# Fitting a nanobody to a Clostridium DUF5104 protein

Our starting design is a nanobody of 112 residues, and it has no reliably predicted way of sitting on its target, a DUF5104 domain-containing protein from Clostridium. Every structure here is computed, and every effect comes from a model's assessment of the interface, with nothing measured.

The target: MEIKKIIASFIVFSLALFQGCSLNDEYITPDEIAKNQSETIINCVKNKDLDSLKEILCEKLKSKDDIDVEIQELFDFIDGNIISYDEPIGRVRGGKTTPEETILKKAGGHIESIVTDTGRHYLIQFSSCIINKGNEDYIGVYSITILDKDKYDSETGYSEDGAKAFGIELLEPIRE

The starting nanobody: EVQLVESGGGLVQAGGSLRLSCVASGIPIAFHSLAWYRQPPGNERDWVATIGVRKAYYADSVKGRFTVSRDNAKNTLYLQMNSLEPEDTATYYCWDQLNFIWGQGTLVTVSS

Folding the sequences together gives this model.
């Protein structure tokens, strides 16, 4: 029941991505959903496709007053045009189950070795919920972050200087 | 494998200070949203503070007294706790929102 509800919520989006691949399969697994999210993220960032990126966000994040501005700032954080990157990674990372059902299934991934035509290097990371029984507003991508690999200094650590990273993220506590 | 290990808990007098550490292994933590939670005896786990990519956020009960930070070179999240009160007594846990991983916790006891 809960899996069909989650898949139905994502099937409209996923079918647009999978029409050439999985025509005869009965449904899309959570790992496949996460993989599709990783591919959508890098394609949207590369092509600066605000509307498509916004559609994969969870409702809690999508409904923020300034989300369109934040998405544009995410795109603007990358210097130059993306010319190469490693295969996007997306997979299930954890969850909560009872003997009777899956209550929570969380996912995430990353895109490494992103290179631009100006010679800059980036990493993208993301987190999402695939199943969240009773908390449907959290289903979808709730965190996307971009790291500037050329400005990262492992010895100085994190600071309030946002020049090293930018992210769209839901920072309020989420239910497990 | 990814692990979070808390340390630095102990017994401290009211008005004192304590610094908790959470060391991550298996991944760099530089761009993770990381959080501190605490579980007072006989109560549910409560949010304390979160450090995101750009800024930190605090529960109202700890604002001005607690500071969250991280050291990427040591792959470590910190919670600096000042002006401690008996109500701060709890097991403190770190949480990695990206990987959905909890640490095992470290006990802080504030005596009056």
């Amino acid at each position: 029941m809960e899996i069909k509800k989650i898949i139905a919520s994502f099937i409209v989006f996923s079918l647009a991505l999978f029409q050439g691949c999985s025509l005869n399969d009965e449904y899309i697994t959570p790992d496949e959903i996460a993989k599709n999210q990783s591919e959508t993220i890098i394609n949207c960032v590369k092509n600066k496709d605000l509307d498509s990126l916004k559609e994969i966000l969870c409702e809690k994040l999508k409904s923020k007053d300034d989300i369109d501005v934040e998405i544009q700032e995410l795109f603007d954080f990358i210097d130059g045009n993306i010319i190469s990157y490693d295969e996007p990674i997306g997979r299930v990372r954890g969850g909560k189950t009872t003997p009777e059902e899956t209550i929570l299934k969380k996912a995430g991934g990353h895109i490494e070795s992103i290179v631009t035509d100006t010679g800059r290097h980036y990493l993208i990371q993301f987190s999402s919920c695939i199943i969240n029984k009773g908390n449907e507003d959290y289903i979808g991508v709730y965190s996307i972050t971009i790291l500037d690999k050329d400005k990262y200094d492992s010895e100085t650590g994190y600071s309030e200087d946002g020049a090293k990273a930018f992210g769209i993220e839901l920072l309020e506590p989420i239910r497990e | 494998e990814v692990q979070l290990v808390e340390s630095g808990g102990g017994l401290v007098q009211a008005g004192g200070s304590l610094r908790l550490s959470c060391v991550a292994s298996g991944i760099p933590i530089a761009f993770h949203s990381l959080a501190w939670y605490r579980q007072p005896p006989g109560n549910e786990r409560d949010w304390v503070a979160t450090i995101g990519v750009r800024k930190a956020y605090y529960a109202d009960s700890v604002k001005g007294r607690f500071t969250v930070s991280r050291d990427n070179a040591k792959n470590t999240l910190y919670l600096q706790m000042n002006s401690l009160e008996p109500e701060d007594t709890a097991t403190y846990y770190c949480w990695d929102q990206l990987n959905f991983i909890w640490g095992q916790g470290t006990l802080v006891t504030v005596s009056s």

Residues are numbered sequentially along each chain, without an antibody numbering scheme. Mutations are always in the binder, whose recognition loops are CDR1, CDR2 and CDR3.

## The three loops and the target's strands

Take R54→L in CDR2 with F100→I in CDR3, where neither original residue has a dependable partner. Does predicted binding improve over the starting design?

Prediction: No, it is on a par. This mutant also lacks a settled placement, so there are no contacts to interpret. The start remains the running best.

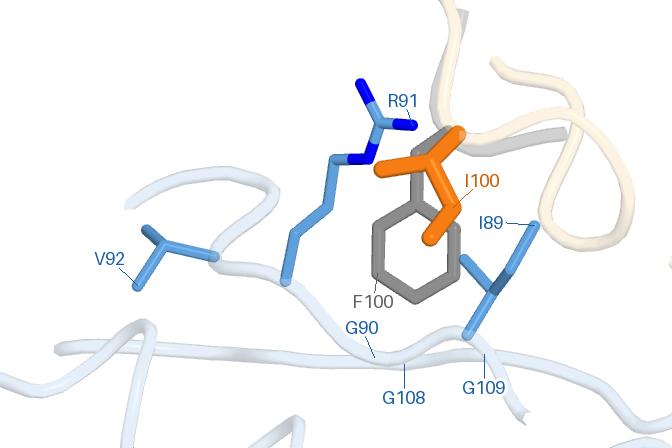
F100→I near target R91, V92 and G109, with the old binder laid onto the new pose: old side chain gray, new one orange, target residues blue. Dashes in these pictures mark polar contacts in a single prediction; some don't hold up in repeat predictions, and the text doesn't count them.

Now consider A30→F in CDR1, A56→T in CDR2, and L98→Y and F100→D in CDR3, again with no contacts to go on. Would switching to this mutant improve our design?

Prediction: Yes, a large improvement, and it becomes the running best. Binder F30 rests against target Y152, and binder D100 forms a salt bridge with target K106. Binder Y98 lies against target R93 and Q125, hydrogen bonding to R93 and the G109 backbone. Binder T56 finds no steady partner. Aromatic surface and a matched charge plausibly settle the pose, though no single mutation can take the credit.

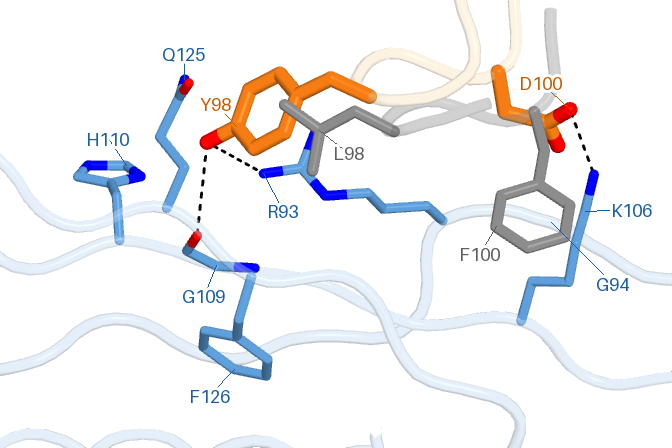
L98→Y and F100→D beside target R93, K106, G109 and Q125.

F30→Y adds a hydroxyl to the ring that meets target Y152. Good or bad for binding?

Prediction: Neither, so F30 stays. The tyrosine touches target L147 as well as Y152, while binder D100 comes near the like charge of target E176. Either aromatic ring seems to serve here.

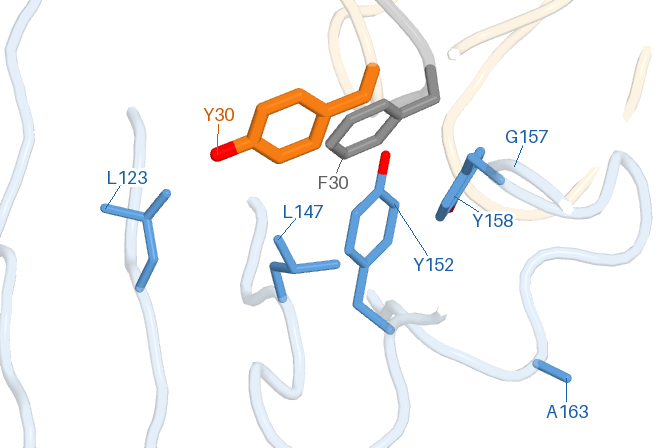
F30→Y among target L147, Y152 and Y158.

Binder F31 contacts target L123, Q125 and L147, and binder S33 hydrogen bonds to target E169. Binder Y57 leans on target L171, and binder Y98 engages target R93, G109 and Q125. How does predicted affinity change with F31→D, S33→P, Y57→F and Y98→L together?

Prediction: It falls sharply, and we keep the running best. The binder no longer has a trustworthy pose. Lost rings, a new charge or proline's constraint on the backbone could each contribute.

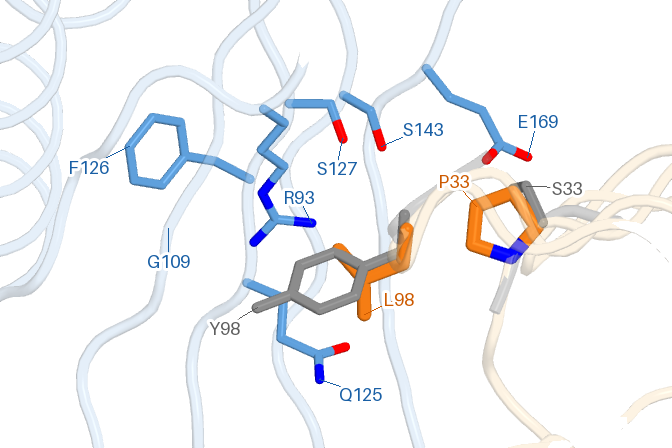
Y98→L and S33→P with target R93, Q125, S143 and E169.

Take F31→D alone, replacing the ring that lies on target L123, Q125 and L147. What is your best estimate: does it strengthen, weaken or preserve binding?

Prediction: It weakens binding greatly, by this estimate, so F31 stays. This mutation is enough to unsettle the pose. Aspartate is short and costly to strip of water, which probably makes it a poor match for a patch lined with leucines.

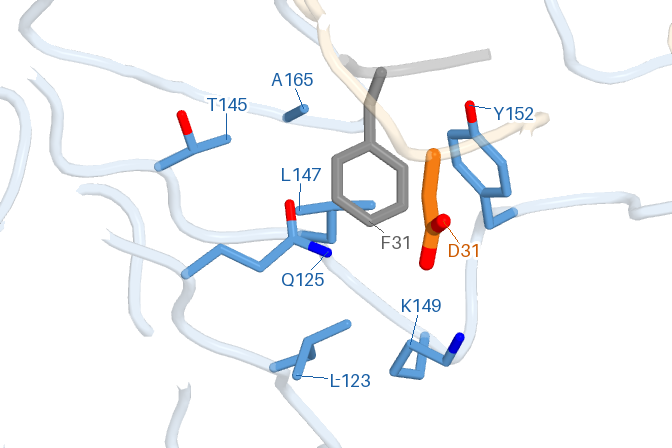
F31→D facing target L123, Q125 and L147.

## Around target E169

Binder V53 sits against target T145, A165, F166 and E169, its backbone hydrogen bonded to E169. Binder Y98 bonds to target R93 and G109 and covers Q125. Does V53→Y with Y98→L improve predicted binding over the running best?

Prediction: No, it declines, and neither mutation is kept. Binder Y53 hydrogen bonds to target T145, and binder R54 gains a salt bridge with target E73. However, binder L98 retains only target Q125, and binder F31 loses target L123 and Q125. Those losses may outweigh the gains, although we cannot separate the two mutations.

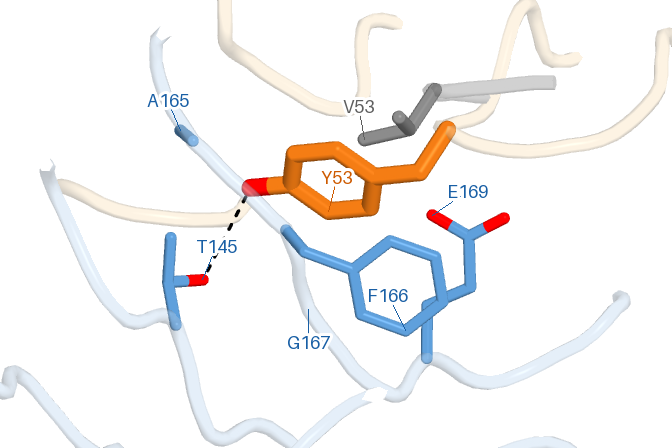
V53→Y near target T145, F166 and E169, with the old binder laid onto the new pose.

Target E169 hydrogen bonds to binder S33 and the V53 backbone, and grazes binder G52. Target K106 pairs with binder D100. Would we gain by adopting S33→A, G52→D, V53→I and D100→N?

Prediction: No, a setback, and the running best stands. The hydrogen bonds to target E169 disappear, and binder D52 puts a negative charge beside it. Binder I53 still meets target T145, A165 and F166, while binder N100 trades the salt bridge for hydrogen bonds to target E176 and the I174 backbone. Repulsion and lost charge pairing are both plausible costs.

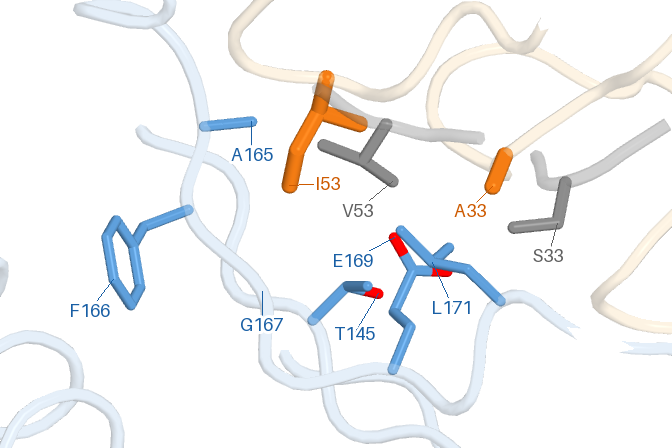
V53→I and S33→A around target T145, F166, E169 and L171.

S33→I replaces the hydroxyl that bonds to target E169 with a branched hydrocarbon. Is that good or bad for binding?

Prediction: Good, and I33 joins the running best. The isoleucine presses against target E169, binder V53 gives up its own packing there, and binder Q97 gains a hydrogen bond to target S143. Glutamate has a hydrocarbon stem, and covering it may be worth more than a hydrogen bond that water can also supply.

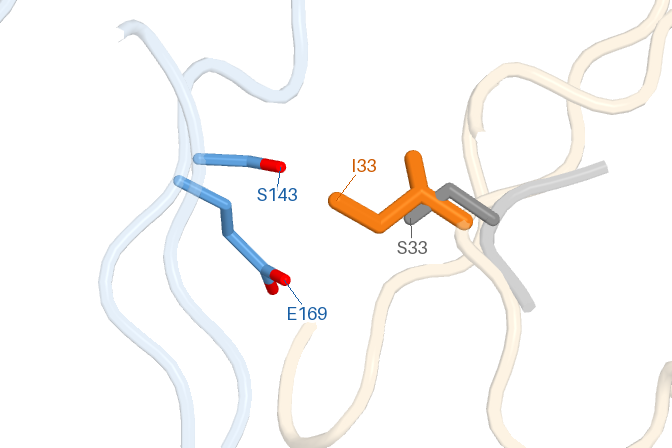
S33→I beside target S143 and E169.

## CDR2 along target F166 to E172

Binder R54 lies against target F166. What happens to predicted affinity with R54→A?

Prediction: It falls steeply, so R54 stays. Alanine makes no lasting contact, and a new hydrogen bond from binder N72 to the target T156 backbone does not compensate. In this pose, the position probably needs more reach than a methyl group offers, and arginine's charge may also suit nearby target E70 and E73.

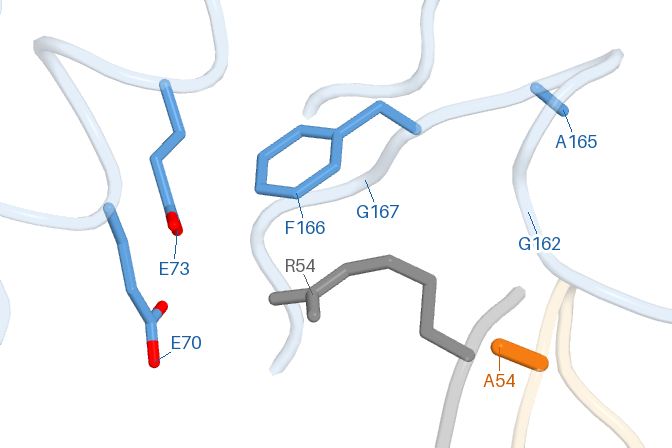
R54→A with target E70, E73 and F166.

Binder Y57 rests on target L171. Would you expect Y57→L to strengthen, weaken or preserve binding?

Prediction: It strengthens binding greatly, by this estimate, and we carry L57 forward. Leucine contacts both target L171 and E172. Binder I33 now reaches target L171, binder V53 shifts its packing from target T145 to E169, and binder Y98 picks up its bond to the target G109 backbone again. A smaller aliphatic side chain may let the surrounding loops seat more comfortably.

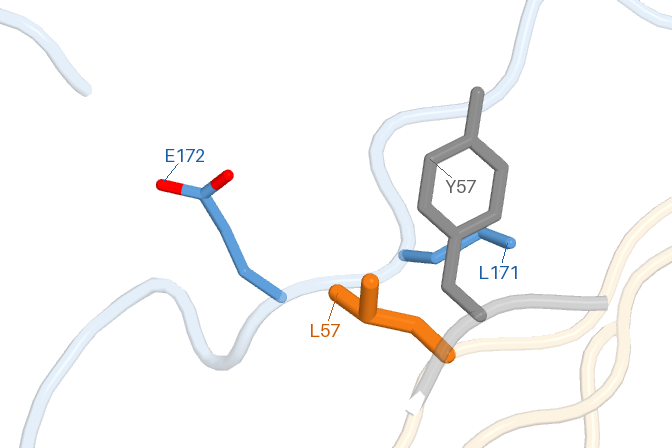
Y57→L beside target L171 and E172.

## Across the target's strand surface

Binder F30 contacts target Y152, G157 and Y158, and binder F31 covers target L123, Q125 and L147. Binder R54 meets target F166, while binder Y98 engages target R93, G109, H110 and Q125. Does predicted binding improve with F30→Q, F31→Q, R54→Y and Y98→T?

Prediction: No, it declines severely, and we keep none of them. Binder Y54 still lies on target F166, but the glutamines and threonine only skim the surface, and binder Q97 loses its bond to target S143. Removing so much aromatic packing at once is the likely cause.

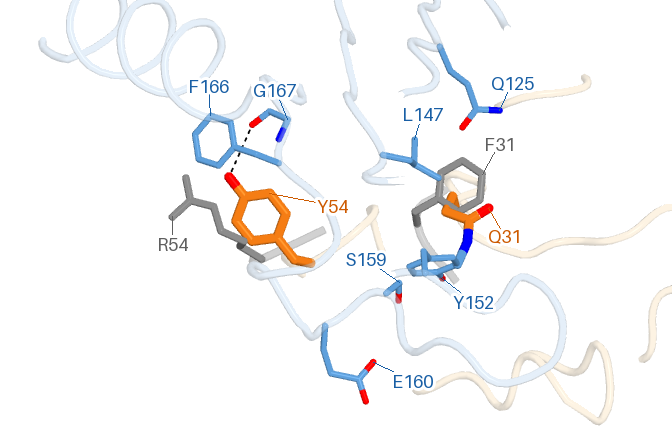
F31→Q and R54→Y near target Q125, L147 and F166.

Return to binder F31, on its leucine patch, and binder V53, against target A165 and E169. Would a mutant with F31→H and V53→H be a step up?

Prediction: No, a lateral move, leaving the running best unchanged. Binder H31 touches target L147 and hydrogen bonds to Q125. Binder H53 meets target T145 and A165, and bonds to E169 through both side chain and backbone. Histidine may succeed at position 31, where aspartate does not, because it keeps a flat, largely uncharged ring, although the two mutations could be offsetting each other.

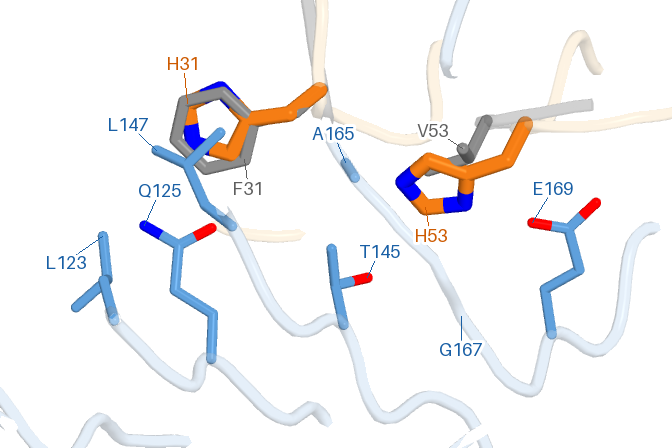
V53→H and F31→H among target Q125, T145, L147 and E169.

L57→I moves the branch point of the side chain touching target L171 and E172. Good or bad for binding?

Prediction: Neither, and L57 stays. Isoleucine keeps the same partners, and binder K55 also settles against target L171. Size and hydrophobic character seem to matter more here than exact branching.

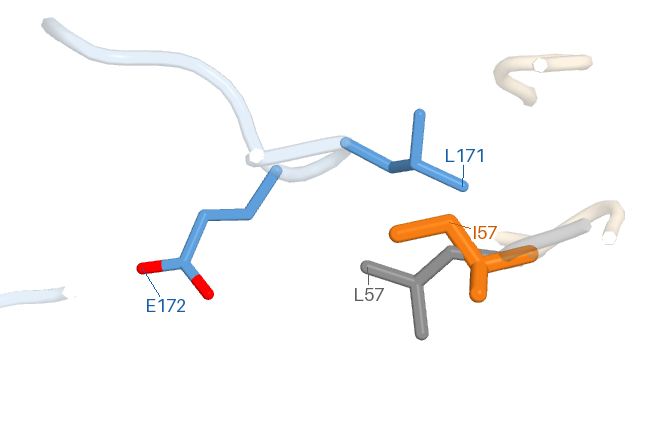
L57→I next to target L171 and E172.

## Target Y152 and the surrounding interface

Binder P28 sits against target Y152 and G157. Binder I33 contacts target E169 and L171, binder V53 meets target A165 and E169, and binder R54 lies on target F166. Which way does predicted affinity go with P28→L, I33→N, V53→N and R54→T?

Prediction: It falls, and this mutant is set aside. Binder L28 keeps proline's partners, and both asparagines touch target E169, but they let go of target L171 and A165. Binder T54 has no stable contact. That echoes the alanine at 54, though the other mutations may share the blame.

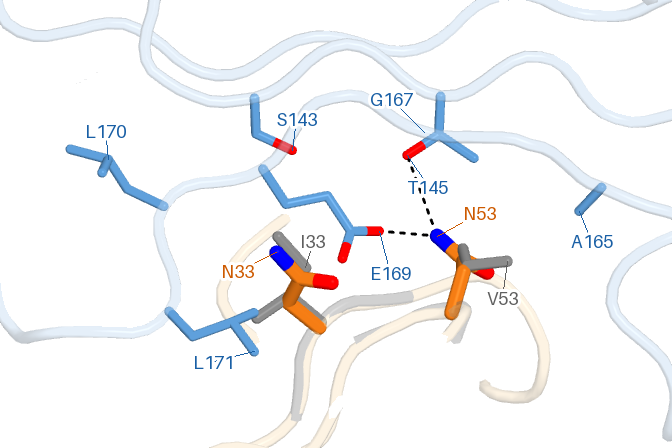
V53→N and I33→N near target A165, E169 and L171.

Binder P28 touches target Y152 and G157, and binder L57 touches target L171 and E172. Binder G52 only brushes target E169 and L171, as binder K55 does target E70 and L171. Do P28→V, G52→S, K55→M and L57→V together strengthen, weaken or preserve binding?

Prediction: They weaken it, by this estimate, and are dropped. Binder S52 hydrogen bonds to target E169, and binder M55 meets target L171. Yet binder V53 loses its backbone bond to target E169, and the new valines miss target G157 and E172. Perhaps a side chain at 52 displaces the loop, or valine is too short at 57.

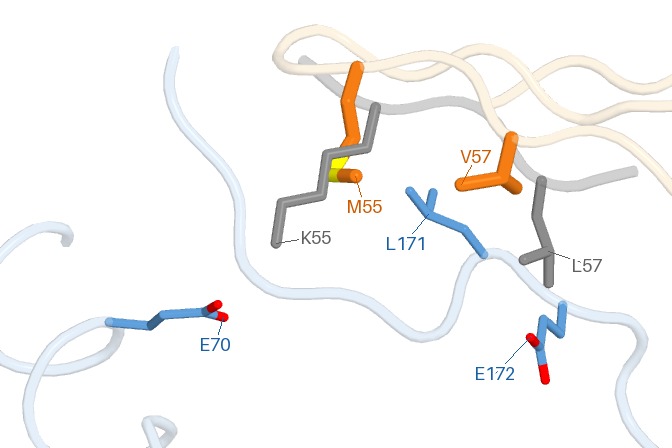
K55→M and L57→V with target E70, L171 and E172.

Binder K55 makes only glancing contact, whereas binder Y98 hydrogen bonds to target R93, H110 and the G109 backbone. Is predicted binding any better with K55→S and Y98→F?

Prediction: No, it is about level, so the running best stands. Binder S55 hardly touches the target. Binder F98 lacks those hydrogen bonds but nestles against target G109, H110 and Q125. Taken with the mutants carrying leucine or threonine here, this suggests that the ring matters more than its hydroxyl.

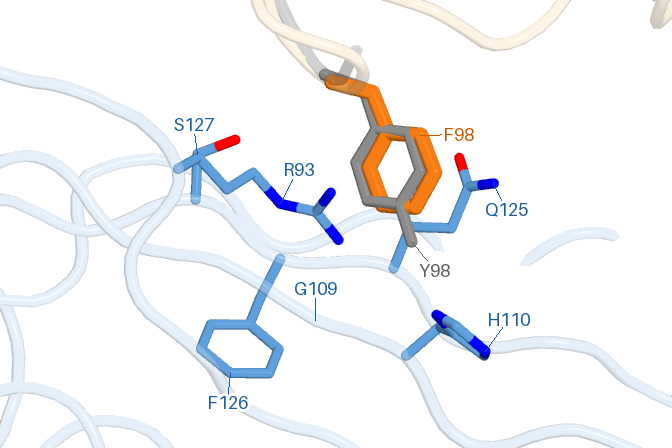
Y98→F among target R93, G109, H110 and Q125.

Binder P28 lies against target Y152 and G157, while binder I29 has no regular partner on the target. Would trading the running best for P28→K with I29→V improve our design?

Prediction: Yes, an improvement, and both are kept. Binder K28 retains only target Y152, and binder V29 still makes no steady contact. Binder F31 gains target I146, while binder I33 loses target L171. CDR1 may sit a little differently, but the contacts do not clearly explain the gain or assign it to either mutation.

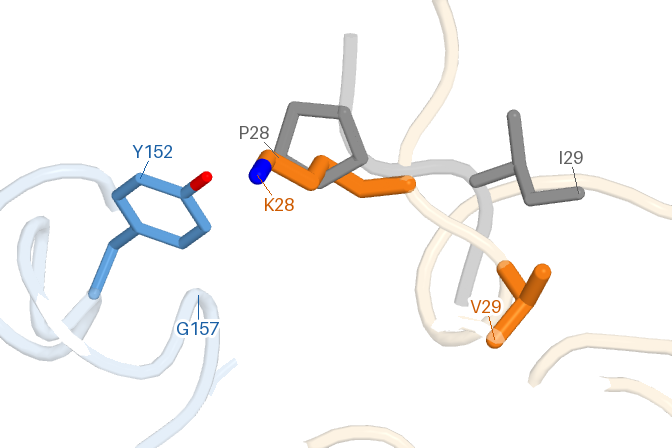
P28→K and I29→V near target Y152 and G157.

## What this target wants from a binder

That mutant is the overall best, predicted to bind far better than the start. It carries P28→K, I29→V, A30→F, S33→I, A56→T, Y57→L, L98→Y and F100→D.

Its sequence: EVQLVESGGGLVQAGGSLRLSCVASGIKVFFHILAWYRQPPGNERDWVATIGVRKTLYADSVKGRFTVSRDNAKNTLYLQMNSLEPEDTATYYCWDQYNDIWGQGTLVTVSS

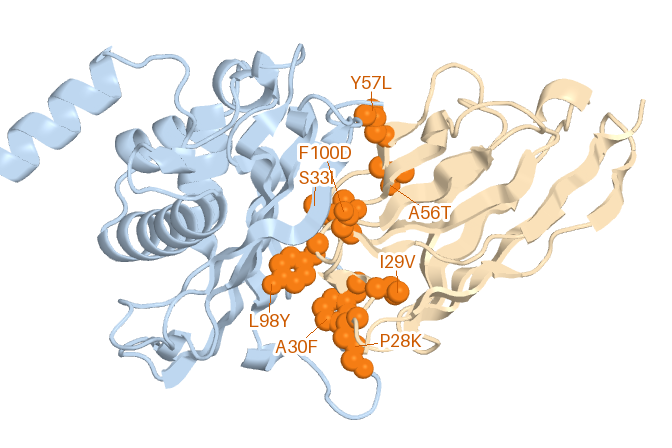
The whole final complex, with the target pale blue, the binder pale orange and side chains that differ from the start as orange spheres.

The predictions favor rings at binder positions 30, 31 and 98. The first meets target Y152, the second covers the patch around target L123 and L147, and the third lies among target R93, G109 and Q125. A hydroxyl appears optional at 30 and 98.

They also favor medium-sized aliphatic side chains: isoleucine at binder position 33 against target E169, and leucine or isoleucine at 57 against target L171 and E172. Arginine is preferred at 54, where in the final model it lies on target F166 and forms a salt bridge with E70. Binder D100 pairs with target K106, and the CDR2 backbone bonds to target E169, although neither interaction is tested in isolation.

By these predictions, avoid aspartate at binder position 31 and a short side chain at 54. On the less direct evidence of combined mutations, also avoid removing the ring at 98 or placing an acid beside target E169.